Side-chain choices for a helical minibinder against an ABM domain-containing protein

Target sequence (an ABM domain-containing protein, or possibly one domain of it): MLTVIATLSSENSDAERLLTELENLQQSSRQEVGCLRYELSVKNDAEQTTYLVSEQWASNEHFEAHKNAPHFKAFGDAVGAFITSTNIDVYKTIG

Starting minibinder, 74 residues: SIIERLEEEVDDLPSFLFFLEIALKSAVHEVEENREEVGEEVVEEAEEAYRIALSSISRLRRRLRRLRRRLRRQ

Here is the predicted structure of the unmutated complex.
Amino acid sequence: MLTVIATLSSENSDAERLLTELENLQQSSRQEVGCLRYELSVKNDAEQTTYLVSEQWASNEHFEAHKNAPHFKAFGDAVGAFITSTNIDVYKTIG
Amino acid sequence: SIIERLEEEVDDLPSFLFFLEIALKSAVHEVEENREEVGEEVVEEAEEAYRIALSSISRLRRRLRRLRRRLRRQ
């Protein structure tokens, strides 16, 4: 079982667009086999908005399928132009 | 036209950079999972390379956003 913590940032002027696309991704991801949790959180700074995506997947194979899903590609295509930073960390779930 | 071609490339590159970052993280994770075989020094080098690559991607994203804005004003 995997826990995935992702952060995505944009300028504040793009934050509403980023949220919309993250909500679309969340809705589709929650429909995937093996998606156990897909939660969004937000942190605002003076110039940047950062969204945190807290995910849980039943296996490595399910997470790999997620990264190859059409809705994941559509997300990247939609937000790539205005994302200022990203980070993705994968953990083995122990509790 | 040249402007139209440049606009297409500027629109495609940010998506590529997003997926490249994911691929780089996956590659570093693979090295980390084989720490016993490859050794701590190799793991540290991979982690440093990822950090450097991520910083470069962030800088390139900023430059592409500026270029995109300029092309749209043409």
């Amino acid at each position: 079982m995997l826990t995935v913590i992702a952060t995505l940032s944009s300028e504040n002027s793009d934050a509403e667009r980023l949220l919309t696309e993250l909500e679309n991704l969340q809705q589709s991801s929650r429909q995937e086999v093996g998606c156990l949790r897909y939660e969004l959180s937000v942190k605002n700074d003076a110039e940047q908005t950062t969204y945190l995506v807290s995910e849980q997947w039943a296996s490595n194979e399910h997470f790999e399928a997620h990264k190859n899903a059409p809705h994941f590609k559509a997300f990247g295509d939609a937000v790539g132009a205005f994302i200022t930073s990203t980070n993705i960390d994968v953990y083995k779930t122990i509790g | 036209s040249i402007i139209e071609r440049l606009e297409e490339e500027v629109d495609d590159l940010p998506s590529f950079l997003f997926f490249l970052e994911i691929a780089l993280k996956s590659a570093v994770h693979e090295v980390e999972e084989n720490r016993e075989e490859v050794g701590e020094e190799v793991v540290e080098e991979a982690e440093e390379a990822y950090r450097i690559a991520l910083s470069s991607i962030s800088r390139l994203r900023r430059r592409l956003r500026r270029l995109r804005r300029r092309l749209r004003r043409q």

The site took in a helical stretch of the target from about N60 to D77, a loop from G80 to I83, and a strand from T84 to V90, with L8 and E11 nearby. The binder faced it mainly with helix 1, while helix 2 reached the strand. All structures and changes in binding described here were computed, and none was checked by measurement.

Each candidate carried one mutation in the binder and was compared with the parent sequence, meaning the best design up to that point.

With F18->V, interaction with the target was predicted to be disfavoured. In the parent sequence, F18 on helix 1 rested against target F72, F75, G76 and T86, spanning the helix and the strand. The valine candidate could not be placed reliably on the target, probably because such a short side chain could not fill the space the ring had occupied.

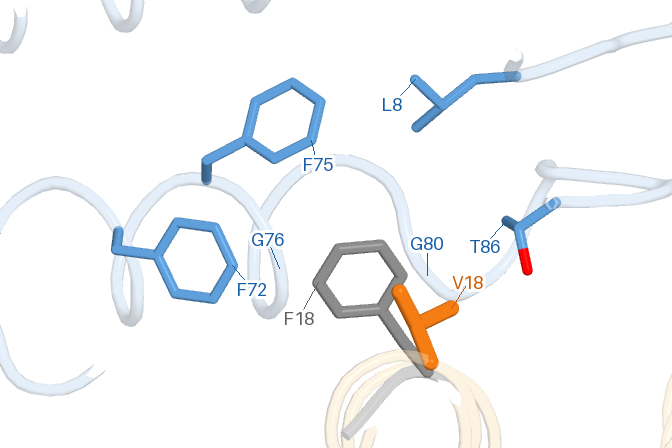
F18->V beside target F72, F75, G76 and T86, with the old side chain in gray, the new one in orange and target residues in blue. Throughout, dashed lines are the polar contacts of just the one model drawn; the text goes by what most predictions agree on, which may be fewer bonds.

F19->H, computed against the parent sequence, came out flat for binding. This helix 1 phenylalanine lay against target F72, K73 and G76. Histidine kept K73 and G76 and exchanged F72 for a hydrogen bond to target D77, while binder K25 gained one to the backbone of target I88. A more polar ring seemed an even trade, and F19 stayed.

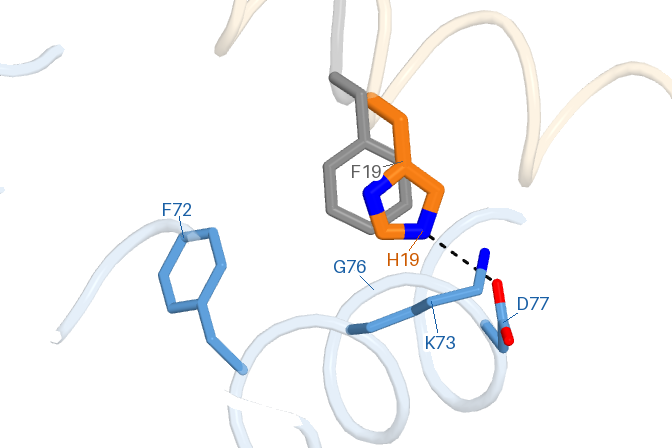
F19->H with target F72, K73, G76 and D77.

The L54->K candidate was expected to bind more strongly than the parent sequence. Leucine at this helix 2 position had no lasting contact with the target, whereas lysine hydrogen-bonded to target N87 and the backbone of T86. Binder K25 also picked up a bond to the target I88 backbone. A long side chain ending in a hydrogen-bond donor plausibly suited the strand's exposed polar groups. This became the parent sequence.

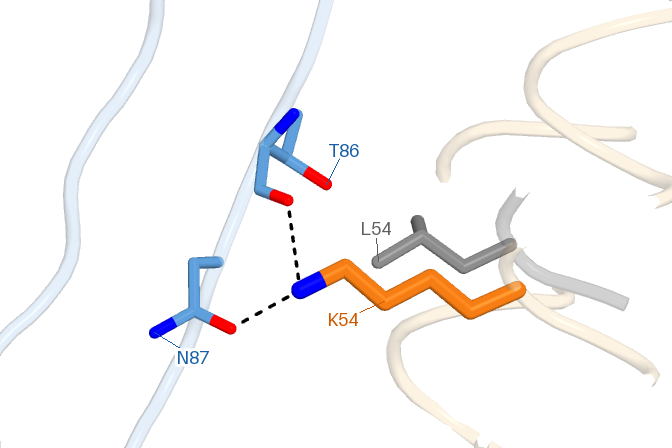
L54->K with target T86 and N87.

Under E33->Q, the modelled interaction was essentially unaffected. Neither residue at this helix 1 position engaged the target consistently, which may be why removing the charge mattered little. Binder R65 gained a contact with target F82 without evident benefit, and E33 was retained.

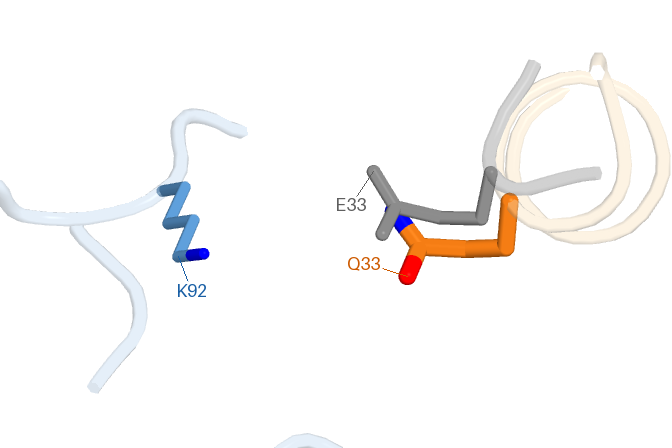
E33->Q with target K92.

For K25->S, the computed outcome was level with the parent sequence. From helix 1, lysine had leaned on target I88, bonded to its backbone and formed a salt bridge with target D89. Serine only grazed I88, and binder K54 lost its bond to the target T86 backbone. The contacts did not explain why so much could go at no clear cost. The mutation was not kept.

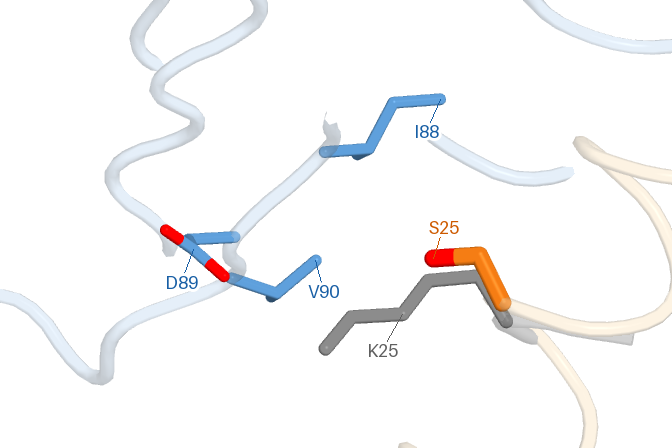
K25->S with target I88, D89 and V90.

The R65->V candidate was predicted to bind more weakly than the parent sequence. Arginine on helix 2 had lain against target E11 and formed a salt bridge with it, while valine made no persistent contact. The bond from binder K54 to the target T86 backbone also went, but the previous candidate had tolerated that, so the loss of arginine's reach and charge was the likelier cause.

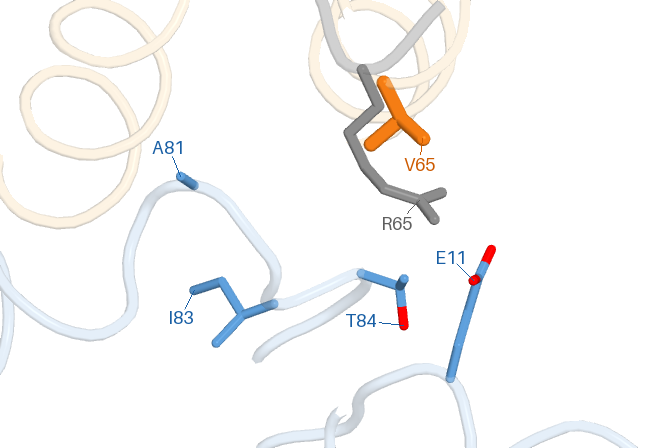
R65->V with target E11, A81, I83 and T84.

With E21->G, the interaction was expected to suffer. Glutamate on helix 1 had hydrogen-bonded to target T86. Glycine offered nothing in its place, and binder K54 again lost its bond to the backbone of that threonine. Glycine also tends to destabilise helices, so both the missing bond and a looser helix may have contributed.

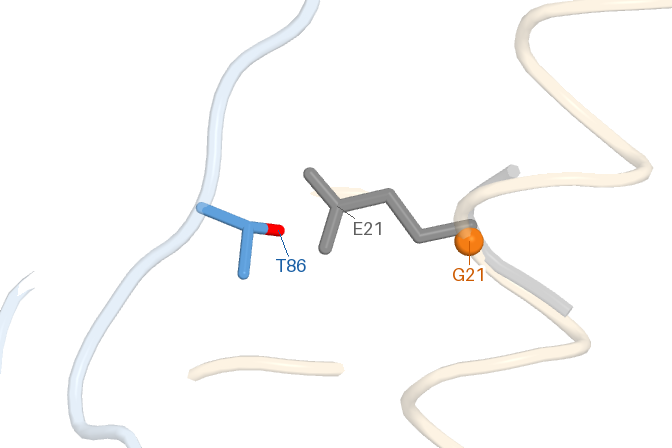
E21->G with target T86.

H29->F gave a computed result that was neutral for binding. Histidine on helix 1 touched target V90, and phenylalanine touched both V90 and target L2. The extra hydrophobic contact apparently added little at this end of the site, so the parent sequence kept H29.

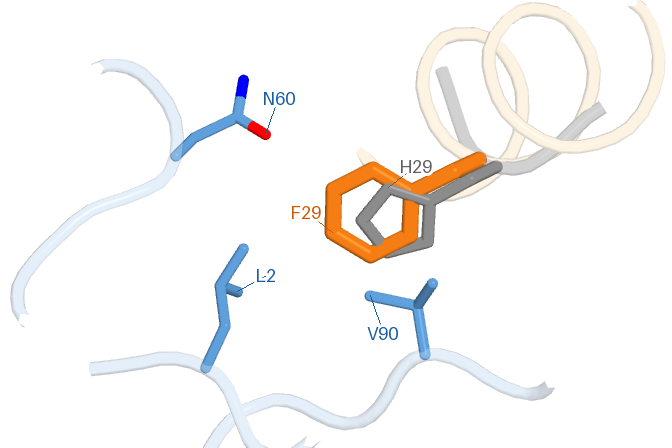
H29->F with target L2, N60 and V90.

The D11->E candidate had predicted binding on par with the parent sequence. Neither acid at this helix 1 position held a steady contact with the target. Lengthening the side chain by one methylene while keeping its charge presumably changed little, and D11 remained.

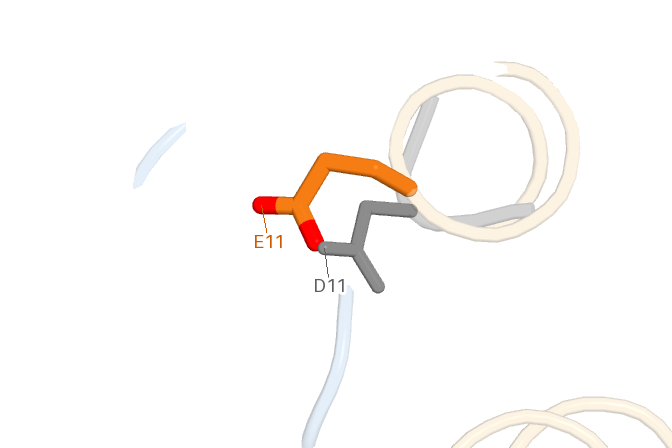
D11->E on the binder, with no target residue near enough to draw.

Under S15->R, interaction with the target was predicted to be favoured. Serine on helix 1 had only brushed target G76, D77 and G80. Arginine lay along D77 and G80 and hydrogen-bonded to the D77 backbone. Nearby, binder D11 came against target A81, and binder P14 lost touch with target G80. The longer reach probably helped, as might a positive charge beside an aspartate, although no salt bridge was seen. R15 was carried forward with K54.

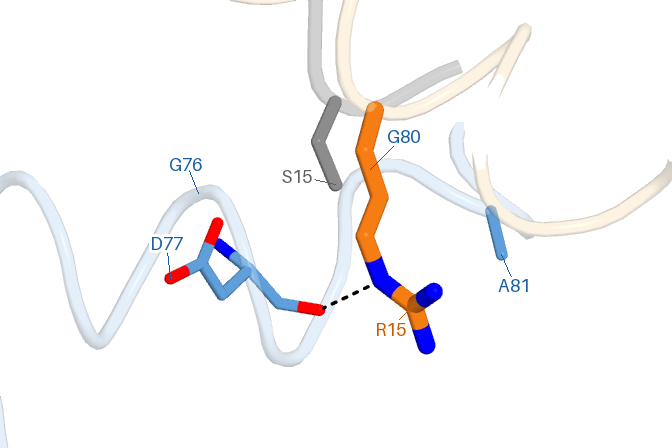
S15->R with target G76, D77, G80 and A81.

F19->N, computed against this new parent sequence, was strongly negative for binding. Phenylalanine had covered target F72, K73 and G76, and with asparagine no dependable bound arrangement emerged. Since histidine had been tolerated here earlier, polarity alone was an unlikely explanation. The position more probably needed the size and flat face of a ring.

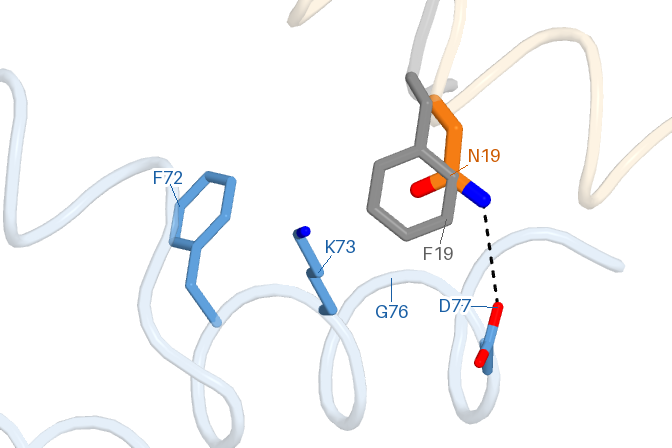
F19->N with target F72, K73, G76 and D77.

The R61->H candidate was expected to bind far more weakly than the parent sequence. Arginine on helix 2 had merely skimmed target I83, T84, S85 and T86, yet the histidine version had no convincing placement on the target. Such light contacts did not account for so large an effect. Arginine's length, flexibility or charge may have mattered, but one substitution could not separate them.

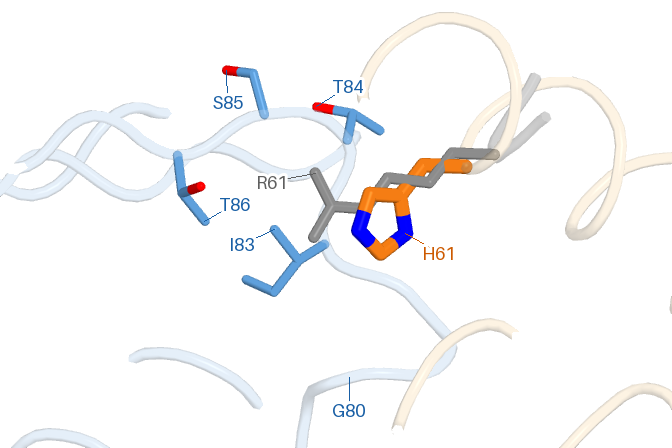
R61->H with target G80, I83, T84, S85 and T86.

With P14->L, the modelled interaction was strongly favoured. Both residues sat against target A81, so the contact changes lay elsewhere. Binder F18 gained target G80, binder E33 hydrogen-bonded to target N60, and binder R61 settled onto target T84. Meanwhile, binder K54 lost its bond to target N87, and binder R69 lost a salt bridge with target E11.

Proline lacks the backbone hydrogen used in helical hydrogen bonding, so leucine may have let helix 1 adopt a more regular shape and sit better along the whole site. L14 joined R15 and K54 in the parent sequence.

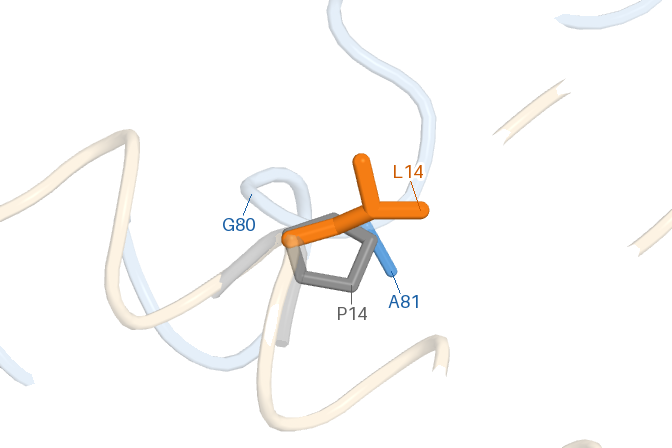
P14->L with target G80 and A81.

For R15->D, the computed outcome was sharply negative for binding. Arginine had bonded to the target D77 backbone and rested on D77, G80 and A81. Aspartate made a hydrogen bond to the target A81 backbone but put its negative charge close to D77. Repulsion and lost packing probably outweighed both that bond and the restored one between binder K54 and target N87.

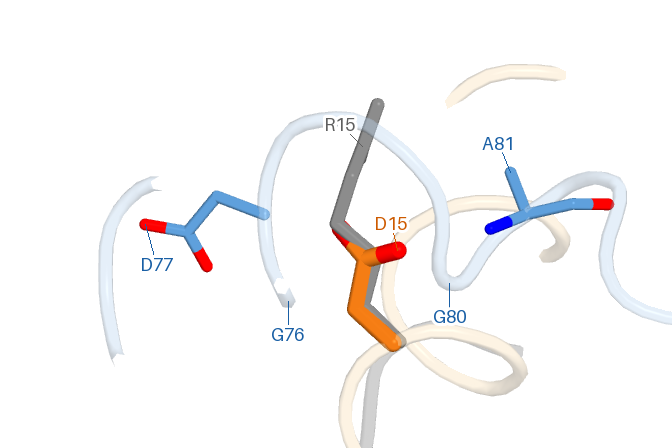
R15->D with target G76, D77, G80 and A81.

The F18->R candidate was predicted to bind much more weakly than the parent sequence. By this stage the phenylalanine was nestled among target L8, F75, G76, G80 and T86, and with arginine the complex could not be modelled with confidence. Burying a charge in such largely nonpolar surroundings is usually costly. Together with the valine result, this suggested a need for both bulk and hydrophobicity.

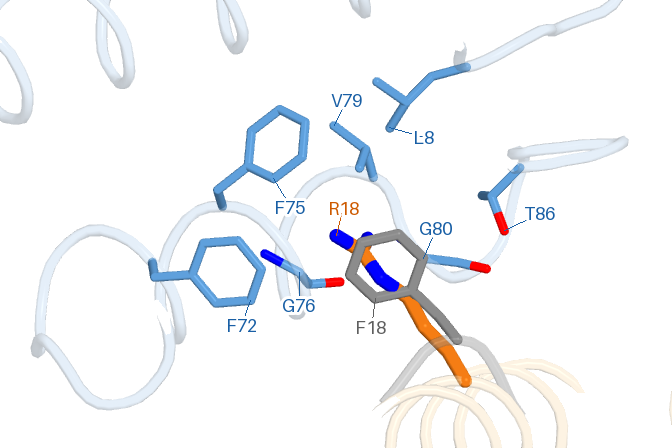
F18->R, laid onto the pose of the parent sequence, with target L8, F72, F75, G76, V79, G80 and T86.

Under L14->F, the interaction was computed to be disfavoured. Phenylalanine touched target A81 as leucine had, but binder R65 lost its salt bridge with target E11 and its bond to the target F82 backbone. Binder K54 regained target N87. The larger, stiffer side chain may have shifted the binder enough to disturb helix 2.

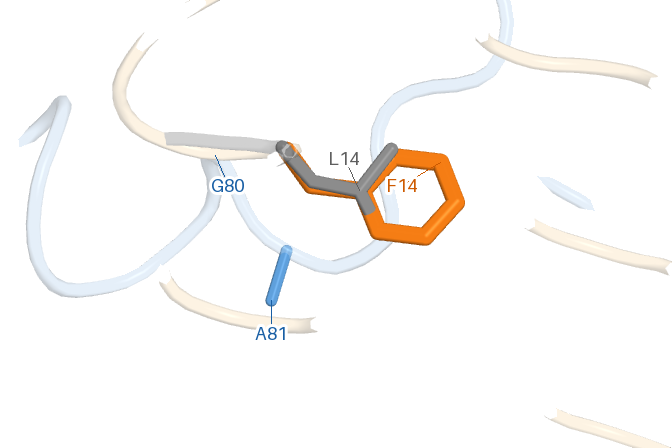
L14->F with target G80 and A81.

H29->N came out about even with the parent sequence in predicted binding. Histidine had hydrogen-bonded to target N60 and rested on V90, whereas asparagine made only glancing contact with target N60, F63, E64, K67 and V90. Binder E33 also lost its bond to N60. New contacts from binder F19 to target D77 and from binder S26 to target E64 may have compensated. H29 stayed.

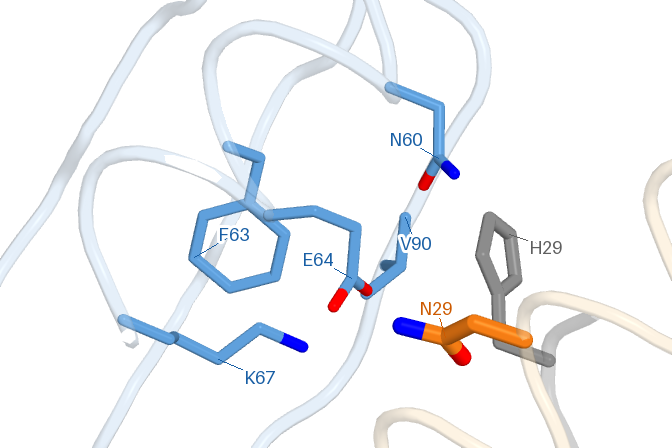
H29->N with target N60, F63, E64, K67 and V90.

The R15->P candidate was expected to show weaker binding than the parent sequence. Proline kept the contact with target G80 but gave up arginine's hold on D77 and A81. Binder F18 and F19 gained target F72, and F19 also reached D77, while binder D11 left target A81 and F18 left G80. This looked like a shift away from the target loop, possibly compounded by proline straining helix 1.

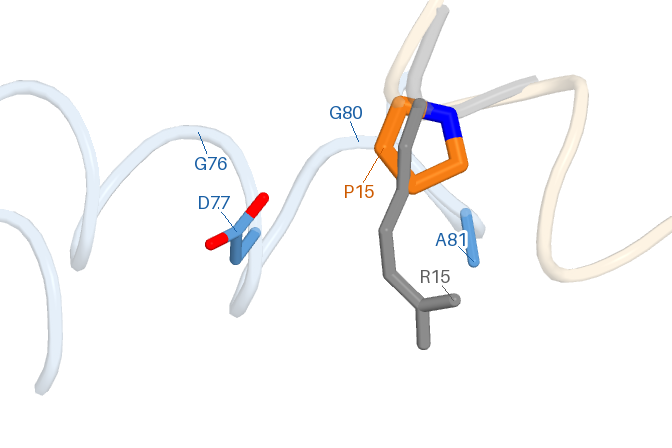
R15->P with target G76, D77, G80 and A81.

With S26->K, interaction with the target was predicted to be less favourable. Serine on helix 1 had hydrogen-bonded to target K67. Lysine instead lay against target E64 and formed a salt bridge with it. That pairing apparently did not repay the lost bond, or the cost of bringing a long, positive side chain near K67. S26 was kept.

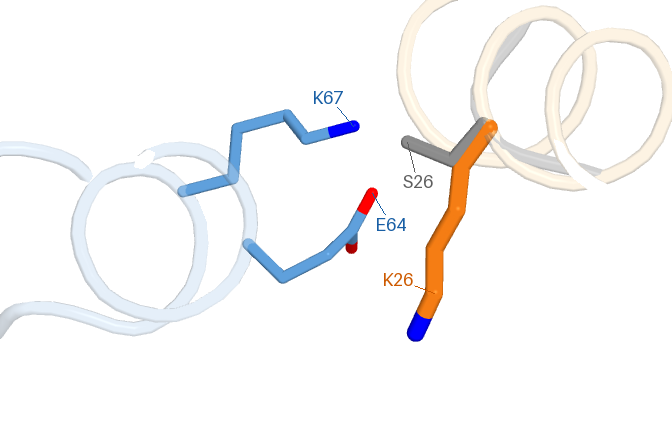
S26->K with target E64 and K67.

The best design overall carried L54->K, S15->R and P14->L. Its predicted binding was far better than that of the starting design, and its interface was modelled with confidence.

Final sequence: SIIERLEEEVDDLLRFLFFLEIALKSAVHEVEENREEVGEEVVEEAEEAYRIAKSSISRLRRRLRRLRRRLRRQ

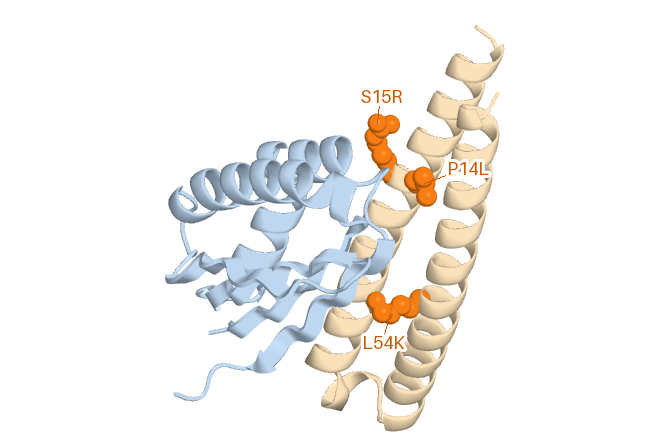
The whole final complex, with the target in pale blue, the binder in pale orange and the side chains from P14->L, S15->R and L54->K as orange spheres.

For this target, the predictions favoured an aromatic centre on binder helix 1. Position 18 did best with a large hydrophobic ring between the target's helix and strand, and position 19 with a ring over target K73 and G76, either phenylalanine or histidine. Beside the target loop, leucine was preferred at binder position 14, probably for its moderate size and helical tendency, and arginine at position 15, next to target D77.

Around that centre, the predictions favoured polar side chains of suitable reach. On binder helix 1, these were E21 bonding to target T86 and the small S26 bonding to target K67. On helix 2, they were the long, positive K54, R61 and R65, which in the final model bonded to the backbones of target T86, I83 and F82 respectively, with R65 also pairing with target E11. Binder positions 11, 25, 29 and 33 tolerated the few substitutions tried.

The predictions argued against a small or charged residue at binder position 18, loss of the ring at 19, an acid at 15, proline at 14 or 15, phenylalanine at 14, glycine at 21, lysine at 26, and shorter replacements for the arginines at 61 and 65. A new hydrogen bond or salt bridge did not by itself ensure better predicted binding, so each was best judged alongside what changed across the rest of the interface.